Mutating a helical minibinder against a liverwort photosystem II maintenance protein

The target was the Maintenance of Photosystem II under High light 2 C-terminal domain-containing protein from Marchantia polymorpha, possibly a single domain of it. The site was a mostly helical surface of mixed hydrophobic and polar character, engaged by two helices of a 64-residue minibinder.

Target sequence: MPRFCLRLVSAAESIQKAVYELSKAGQALDSSDFSTASAVLGCNAWIVDVKAALSTVSKSAEEQNEADSFGTALASLQTAVSAKDTEGSKSAFVASASTLEKWSSLTGFSEQIKGL

Starting binder: MSSRSAGSSAAQREAWEALARIQSEMREQVTEALERGGGPEEAEMLERFRRQDREFLRFLRANL

Modelled complex:
Amino acid sequence: MPRFCLRLVSAAESIQKAVYELSKAGQALDSSDFSTASAVLGCNAWIVDVKAALSTVSKSAEEQNEADSFGTALASLQTAVSAKDTEGSKSAFVASASTLEKWSSLTGFSEQIKGL
Amino acid sequence: MSSRSAGSSAAQREAWEALARIQSEMREQVTEALERGGGPEEAEMLERFRRQDREFLRFLRANL
């Protein structure tokens, strides 16, 4: 197996972690648990890692623009959760999930892994 | 906003489904690629990936 395959798998691990962390934040928002949501979004490591992963995988300007939209949605989520803005937090959570899925579709990330 | 039950809106449910789709596609493709590789590095990465996936699935069963 060429080593470039391991780089894509490393990006997948970062994205997997981000999906899990976002799911925890979304559950906390459904329960109006801003303490848990703040703890998840205050842990910068997974946010830095997933942003780097999307940047590494993105090749075109369109793909990078969607990666940037995901980063903006995460920042909006952090801000809204910090302000205990229930509706803003839920909207930013939705935007975070939708931008990440659109990015995955635009890049064909799963297909890149498969096409080894 | 939503007229459905307290706790979740239709938009939030669609967001959950999007996250689940992303993870499901990655699970399938990453597992196949690492198994095809067959080396010690691939086996170690596969175990890390599977461990985190089990934690995620456990979370989903307990909370959603």

All structures and all gains or losses in binding were computed, and none was checked by experiment. Each variant was built on and compared with the current lead, initially the starting binder. Mutations always refer to the binder.

F49M changed a helix 2 phenylalanine that lay against target Q16 and made a backbone hydrogen bond with it. The variant was computed to be neutral and was set aside. Methionine kept that bond and reached target A12 and E13, suggesting that the aromatic ring was dispensable.

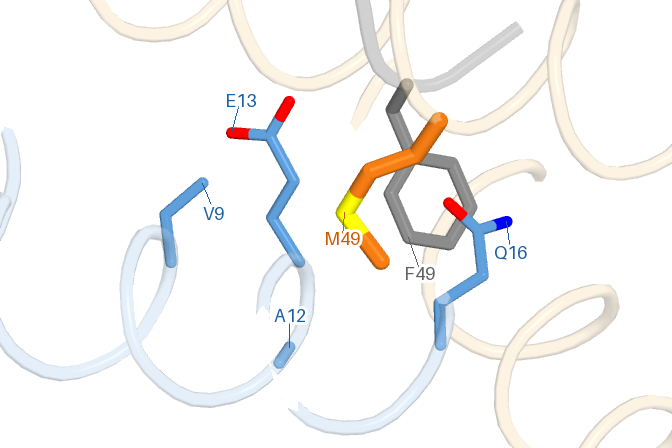
F49M near target V9, A12, E13 and Q16, with the old side chain gray, the new one orange and target residues blue. Throughout, dashed lines are the polar contacts of just the one model drawn; a bond that most other predictions lack is treated as absent in the text.

F49T was paired with F56W, which enlarged a helix 2 residue resting on target V19 and Y20. The pair underperformed in silico and was dropped. T49 exchanged its Q16 contacts for a hydrogen bond to target E13, while W56 added one to target S23. Lost packing at 49 or excess bulk at 56 could have been responsible.

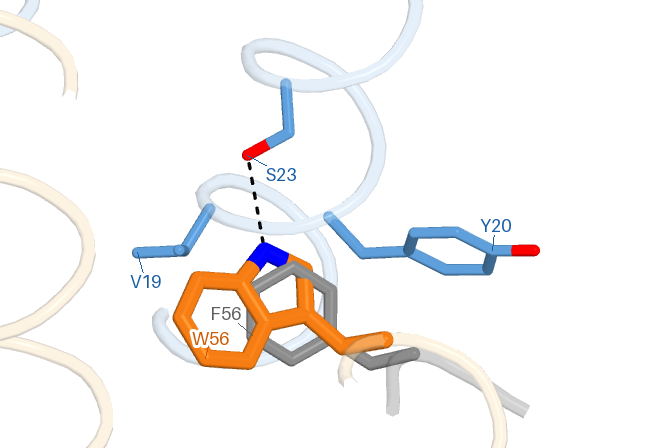
F56W with target V19, Y20 and S23.

I22L reshaped a helix 1 side chain set against target V19, L100 and E101. Predicted binding was essentially unchanged, and the current lead stood. Leucine met the same partners, so this patch apparently accepted either branching pattern.

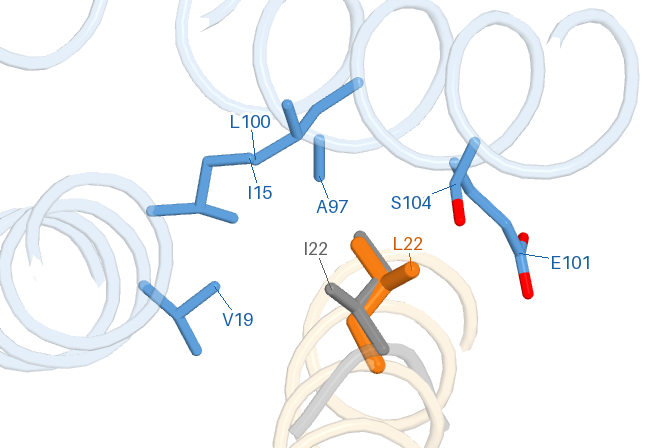
I22L among target I15, V19, A97, L100, E101 and S104.

A15V and R48V altered a helix 1 alanine facing target F93 and V94 and a helix 2 arginine salt-bridged to target E13. Together they were expected to hurt greatly and were discarded. No reliable bound arrangement emerged, leaving no contacts to interpret.

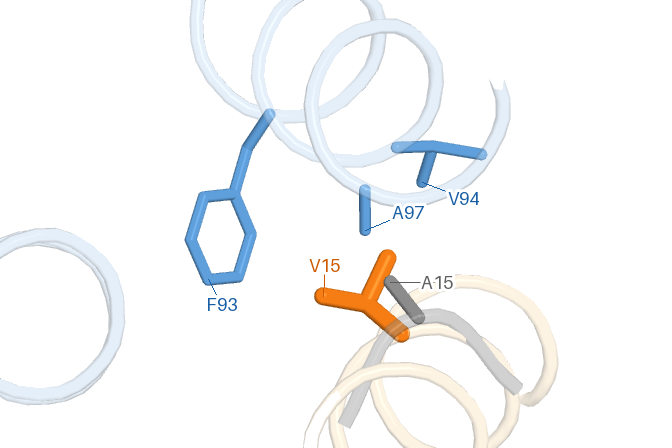
A15V beside target F93, V94 and A97.

A15V was then made alone, at the same spot against target F93 and V94. It was computed to be strongly unfavorable and was rejected. Valine also touched target A97, but binder Q12 lost its hydrogen bond to target D30. The helices probably approached too closely here for a branched side chain, which could also account for the preceding result.

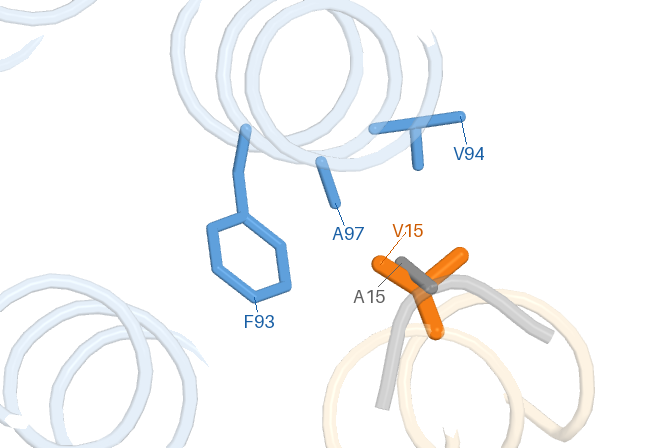
A15V as a single mutation, with target F93, V94 and A97.

N63S shortened a residue at the end of helix 2 that leaned on target Q27. It performed like the current lead in silico and was not kept. Serine hydrogen-bonded to Q27, perhaps gaining little because an exposed bond competes with water.

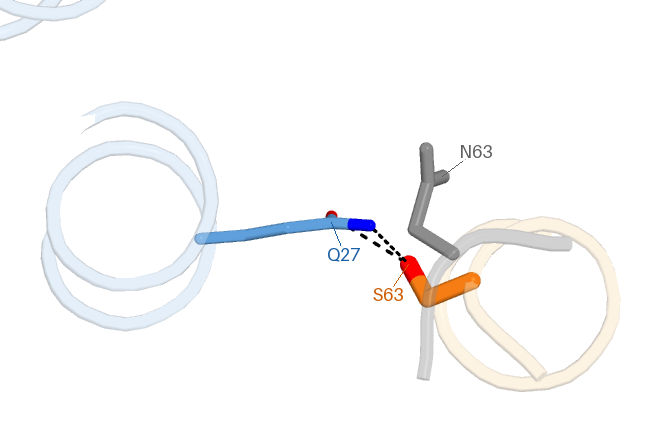
N63S next to target Q27.

F59I replaced a helix 2 ring lying across target Y20, S23, K24 and Q27. This variant outperformed the starting binder in silico by a wide margin and became the current lead. Isoleucine retained those partners, while binder F56 gained target S23, binder Q52 gained target Y20 and binder A18 gained target A97. The smaller side chain plausibly let the binder settle closer.

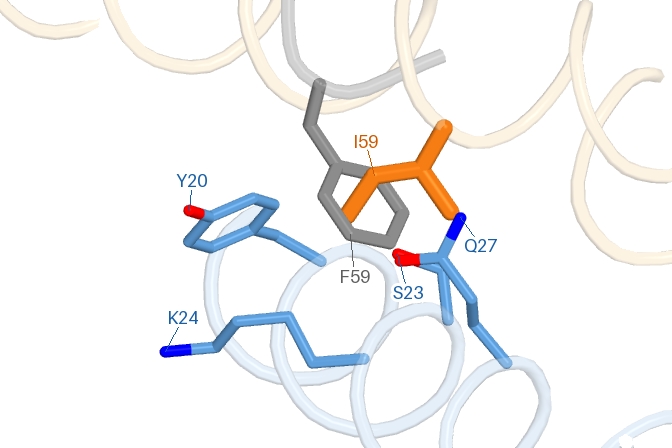
F59I with target Y20, S23, K24 and Q27.

Q29N, G37L and F56A came together. In helix 1, Q29 had touched target S110, I113 and K114, and G37 had no stable partner; F56 had covered target V19, Y20 and S23. The combination was expected to help and became the current lead. N29 hydrogen-bonded to target S110, including its backbone, L37 reached target M1, and A56 kept only Y20. The new bonds, leucine's greater helix propensity or reduced bulk at 56 may each have contributed.

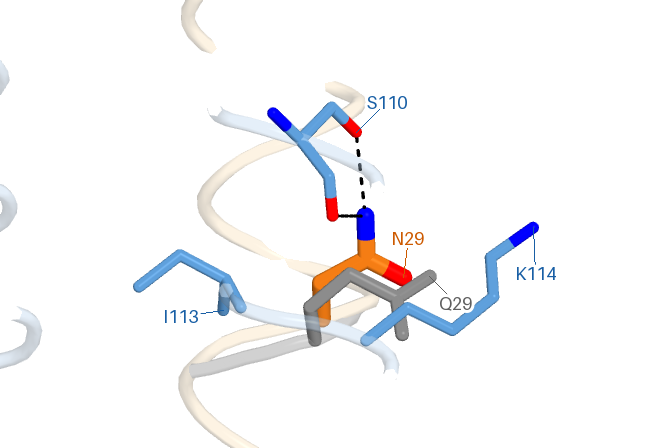
Q29N with target S110, I113 and K114.

R21L removed a helix 1 arginine salt-bridged to target E101, and F49M again replaced the ring against target Q16. The computed effect was negligible, so neither was retained. L21 only grazed E101, and M49 again reached target A12 and E13. The salt bridge appeared expendable, although compensation between the mutations remained possible.

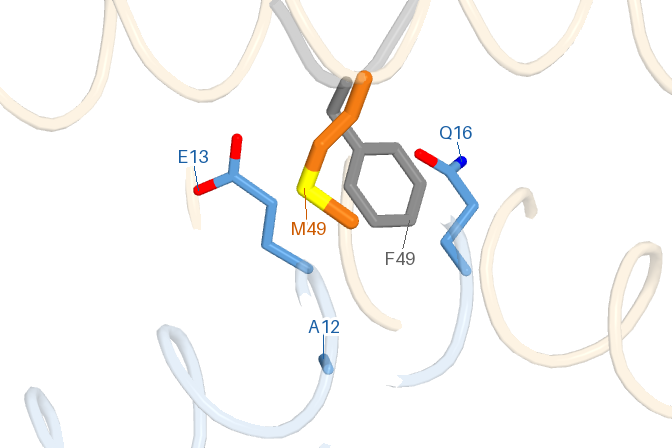
F49M with target A12, E13 and Q16.

Q23N and R27M changed helix 1 residues at the interface margin, where Q23 brushed target V19 and R27 had no lasting contact. The pair was computed to be favorable and took over as the current lead. Both new residues only skimmed target Q16, and N23 also V19, which explained little. Elsewhere, binder R36 hydrogen-bonded to the backbone of target K114, binder F49 gained target V9 and A12, and binder L37 loosened from target M1. The benefit may have been indirect.

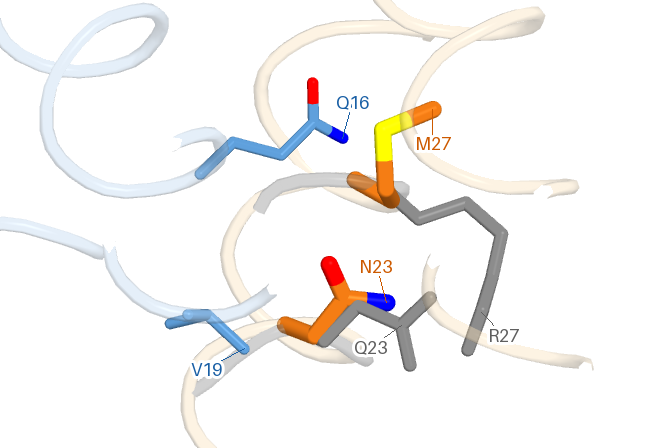
Q23N and R27M near target Q16 and V19.

R48E reversed the charge of the arginine paired with target E13. It was expected neither to help nor to hurt and was not adopted. Glutamate found no stable partner, implying that this salt bridge contributed little.

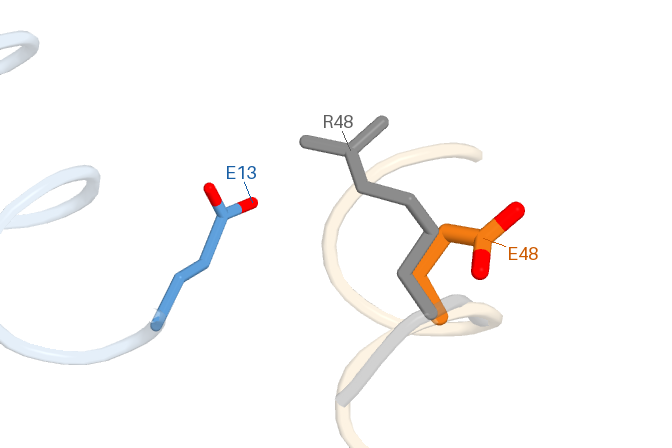
R48E near target E13.

R48L removed the same bridge, alongside E55M at a helix 2 glutamate that lay against and hydrogen-bonded to target Y20. The variant tied with the current lead in silico and was left behind. L48 stayed clear of the target, and M55 touched Y20 without the bond, so nonpolar contact seemed sufficient there.

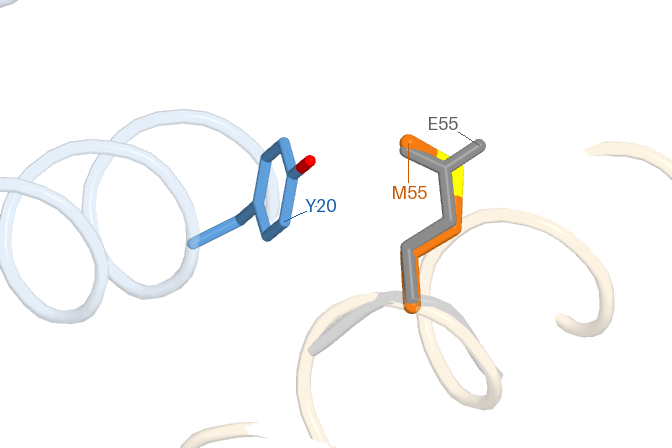
E55M beside target Y20.

L19M, E25M and E42D were combined. In helix 1, L19 had nestled among target V19, L22, F93 and A97, and E25 had grazed target S110; E42, in helix 2, had touched target M1. The set was expected to hurt and was dropped. M19 traded F93 for target S23, M25 lay against S110, and D42 kept M1. Backbone hydrogen bonds from binder N29 to target S110 and binder F49 to target Q16 disappeared. A poorer fit at 19 was a plausible cause, but was not isolated.

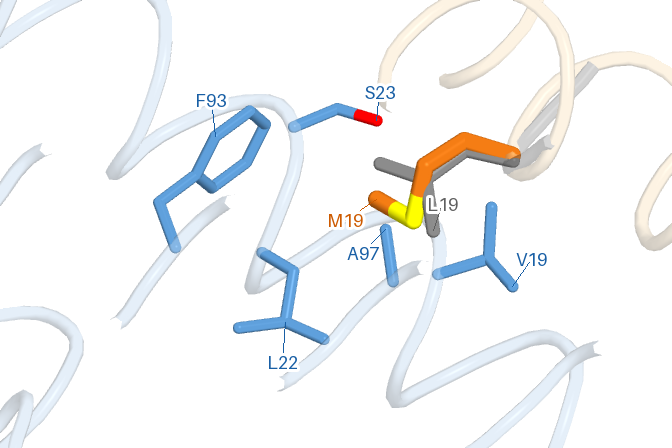
L19M among target V19, L22, S23, F93 and A97.

A11P, R21E and L37F changed helix 1 residues that had, respectively, touched target V94, paired with target E101 and brushed target M1. Computed binding stayed about level, and the current lead remained. P11 kept V94, E21 put like charge near E101, and F37 spread over target M1, P2 and C5. Binder Q12 lost target D30 and K90. Gains and losses may have canceled.

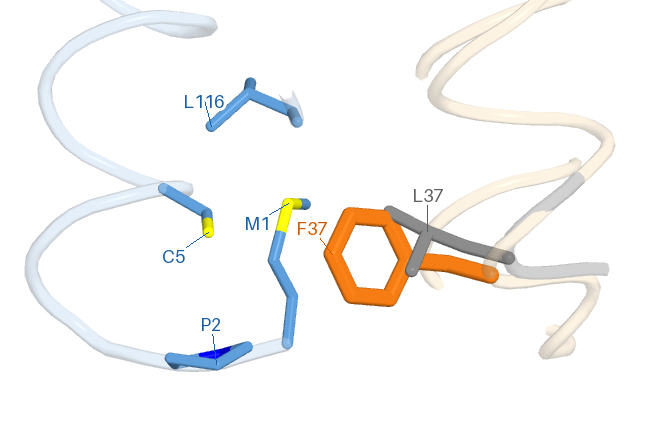
L37F with target M1, P2, C5 and L116.

Q12V replaced the helix 1 glutamine that hydrogen-bonded to target D30 and touched K90. It came with R21L at the bridge to target E101 and E25Q at the light contact with target S110. The trio was computed to be neutral and was not kept. V12 and L21 made only glancing contacts, while Q25 formed a backbone hydrogen bond with S110. Losing the D30 bond was thus unlikely to explain the A15V penalty by itself.

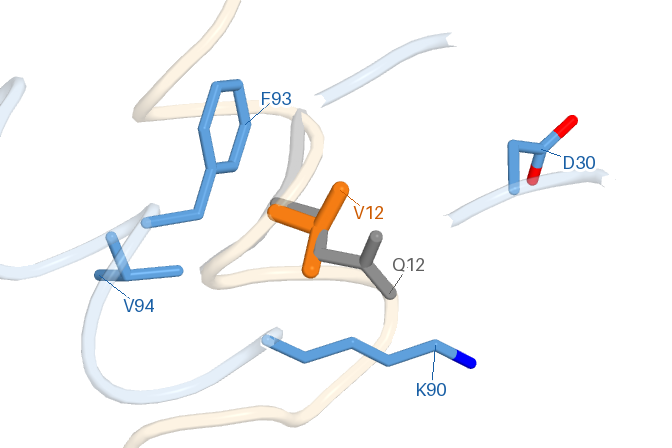
Q12V near target D30, K90, F93 and V94.

L34Y enlarged a helix 1 residue that skimmed target M1 and V9, and Q52E charged a helix 2 residue lying on target Q16 and Y20. The variant underperformed severely in silico and was discarded. Y34 pressed against V9, E52 lost Y20, and binder E42 lost target M1. Crowding by tyrosine or the cost of partly burying a carboxylate could have been to blame.

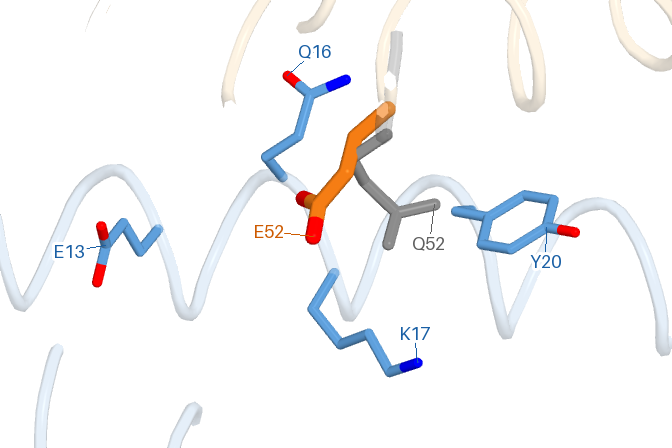
Q52E with target E13, Q16, K17 and Y20.

A18R lengthened a helix 1 residue touching target E101, while N29Q restored glutamine where asparagine had hydrogen-bonded to target S110. No clear change was predicted, and neither was carried forward. R18 salt-bridged to E101 and reached target A97 and S98; Q29 kept its neighbors but lost the hydrogen bonds. These effects may have offset each other, or both may have been small.

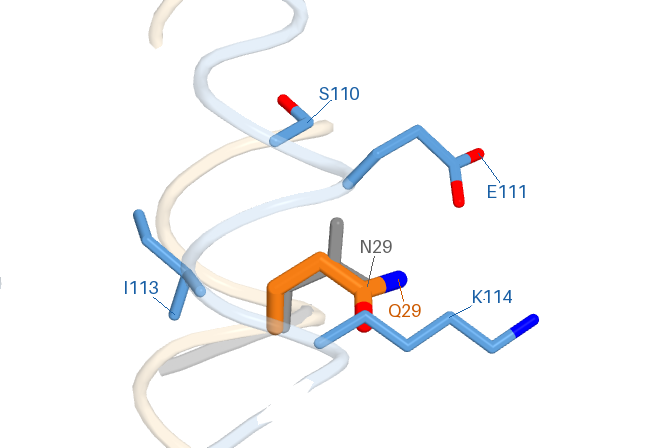
N29Q with target S110, E111, I113 and K114.

The best design carried Q23N, R27M, Q29N, G37L, F56A and F59I. It far outperformed the starting binder in silico, with a confidently modelled interface.

Final binder: MSSRSAGSSAAQREAWEALARINSEMMENVTEALERLGGPEEAEMLERFRRQDREALRILRANL

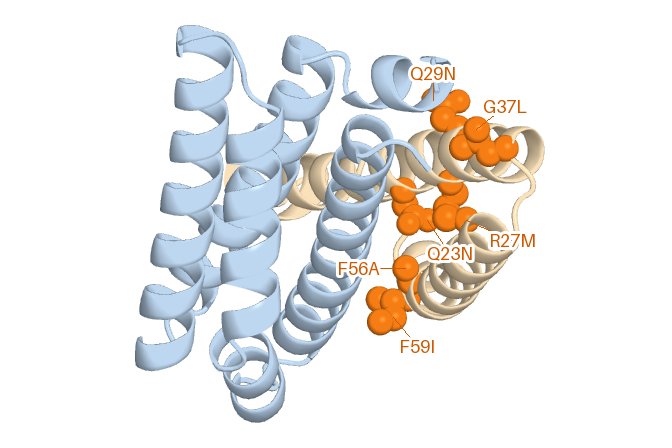
The final complex, with the target pale blue, the binder pale orange and side chains that differ from the start as orange spheres.

Overall, the predictions favored close packing with well-sized side chains. On binder helix 1, that meant a small A15 against target F93 and V94, leucine at 19 among target V19, L22, F93 and A97, and isoleucine or leucine at 22. Binder W16, M26 and V30 extended the modelled interface but were never varied. Asparagine at 29 could hydrogen-bond to target S110, though its own benefit was unresolved. On helix 2, the predictions favored phenylalanine or methionine at 49 against target Q16, a neutral glutamine at 52, room for alanine at 56 and, most clearly, isoleucine rather than phenylalanine at 59 beside target Y20 and S23.

The salt bridges from binder positions 21 and 48 appeared optional. The clearest thing to avoid was extra bulk at 15. The combinations L34Y with Q52E, F49T with F56W, and L19M with E25M and E42D were also predicted to weaken binding, with no single mutation established as the cause.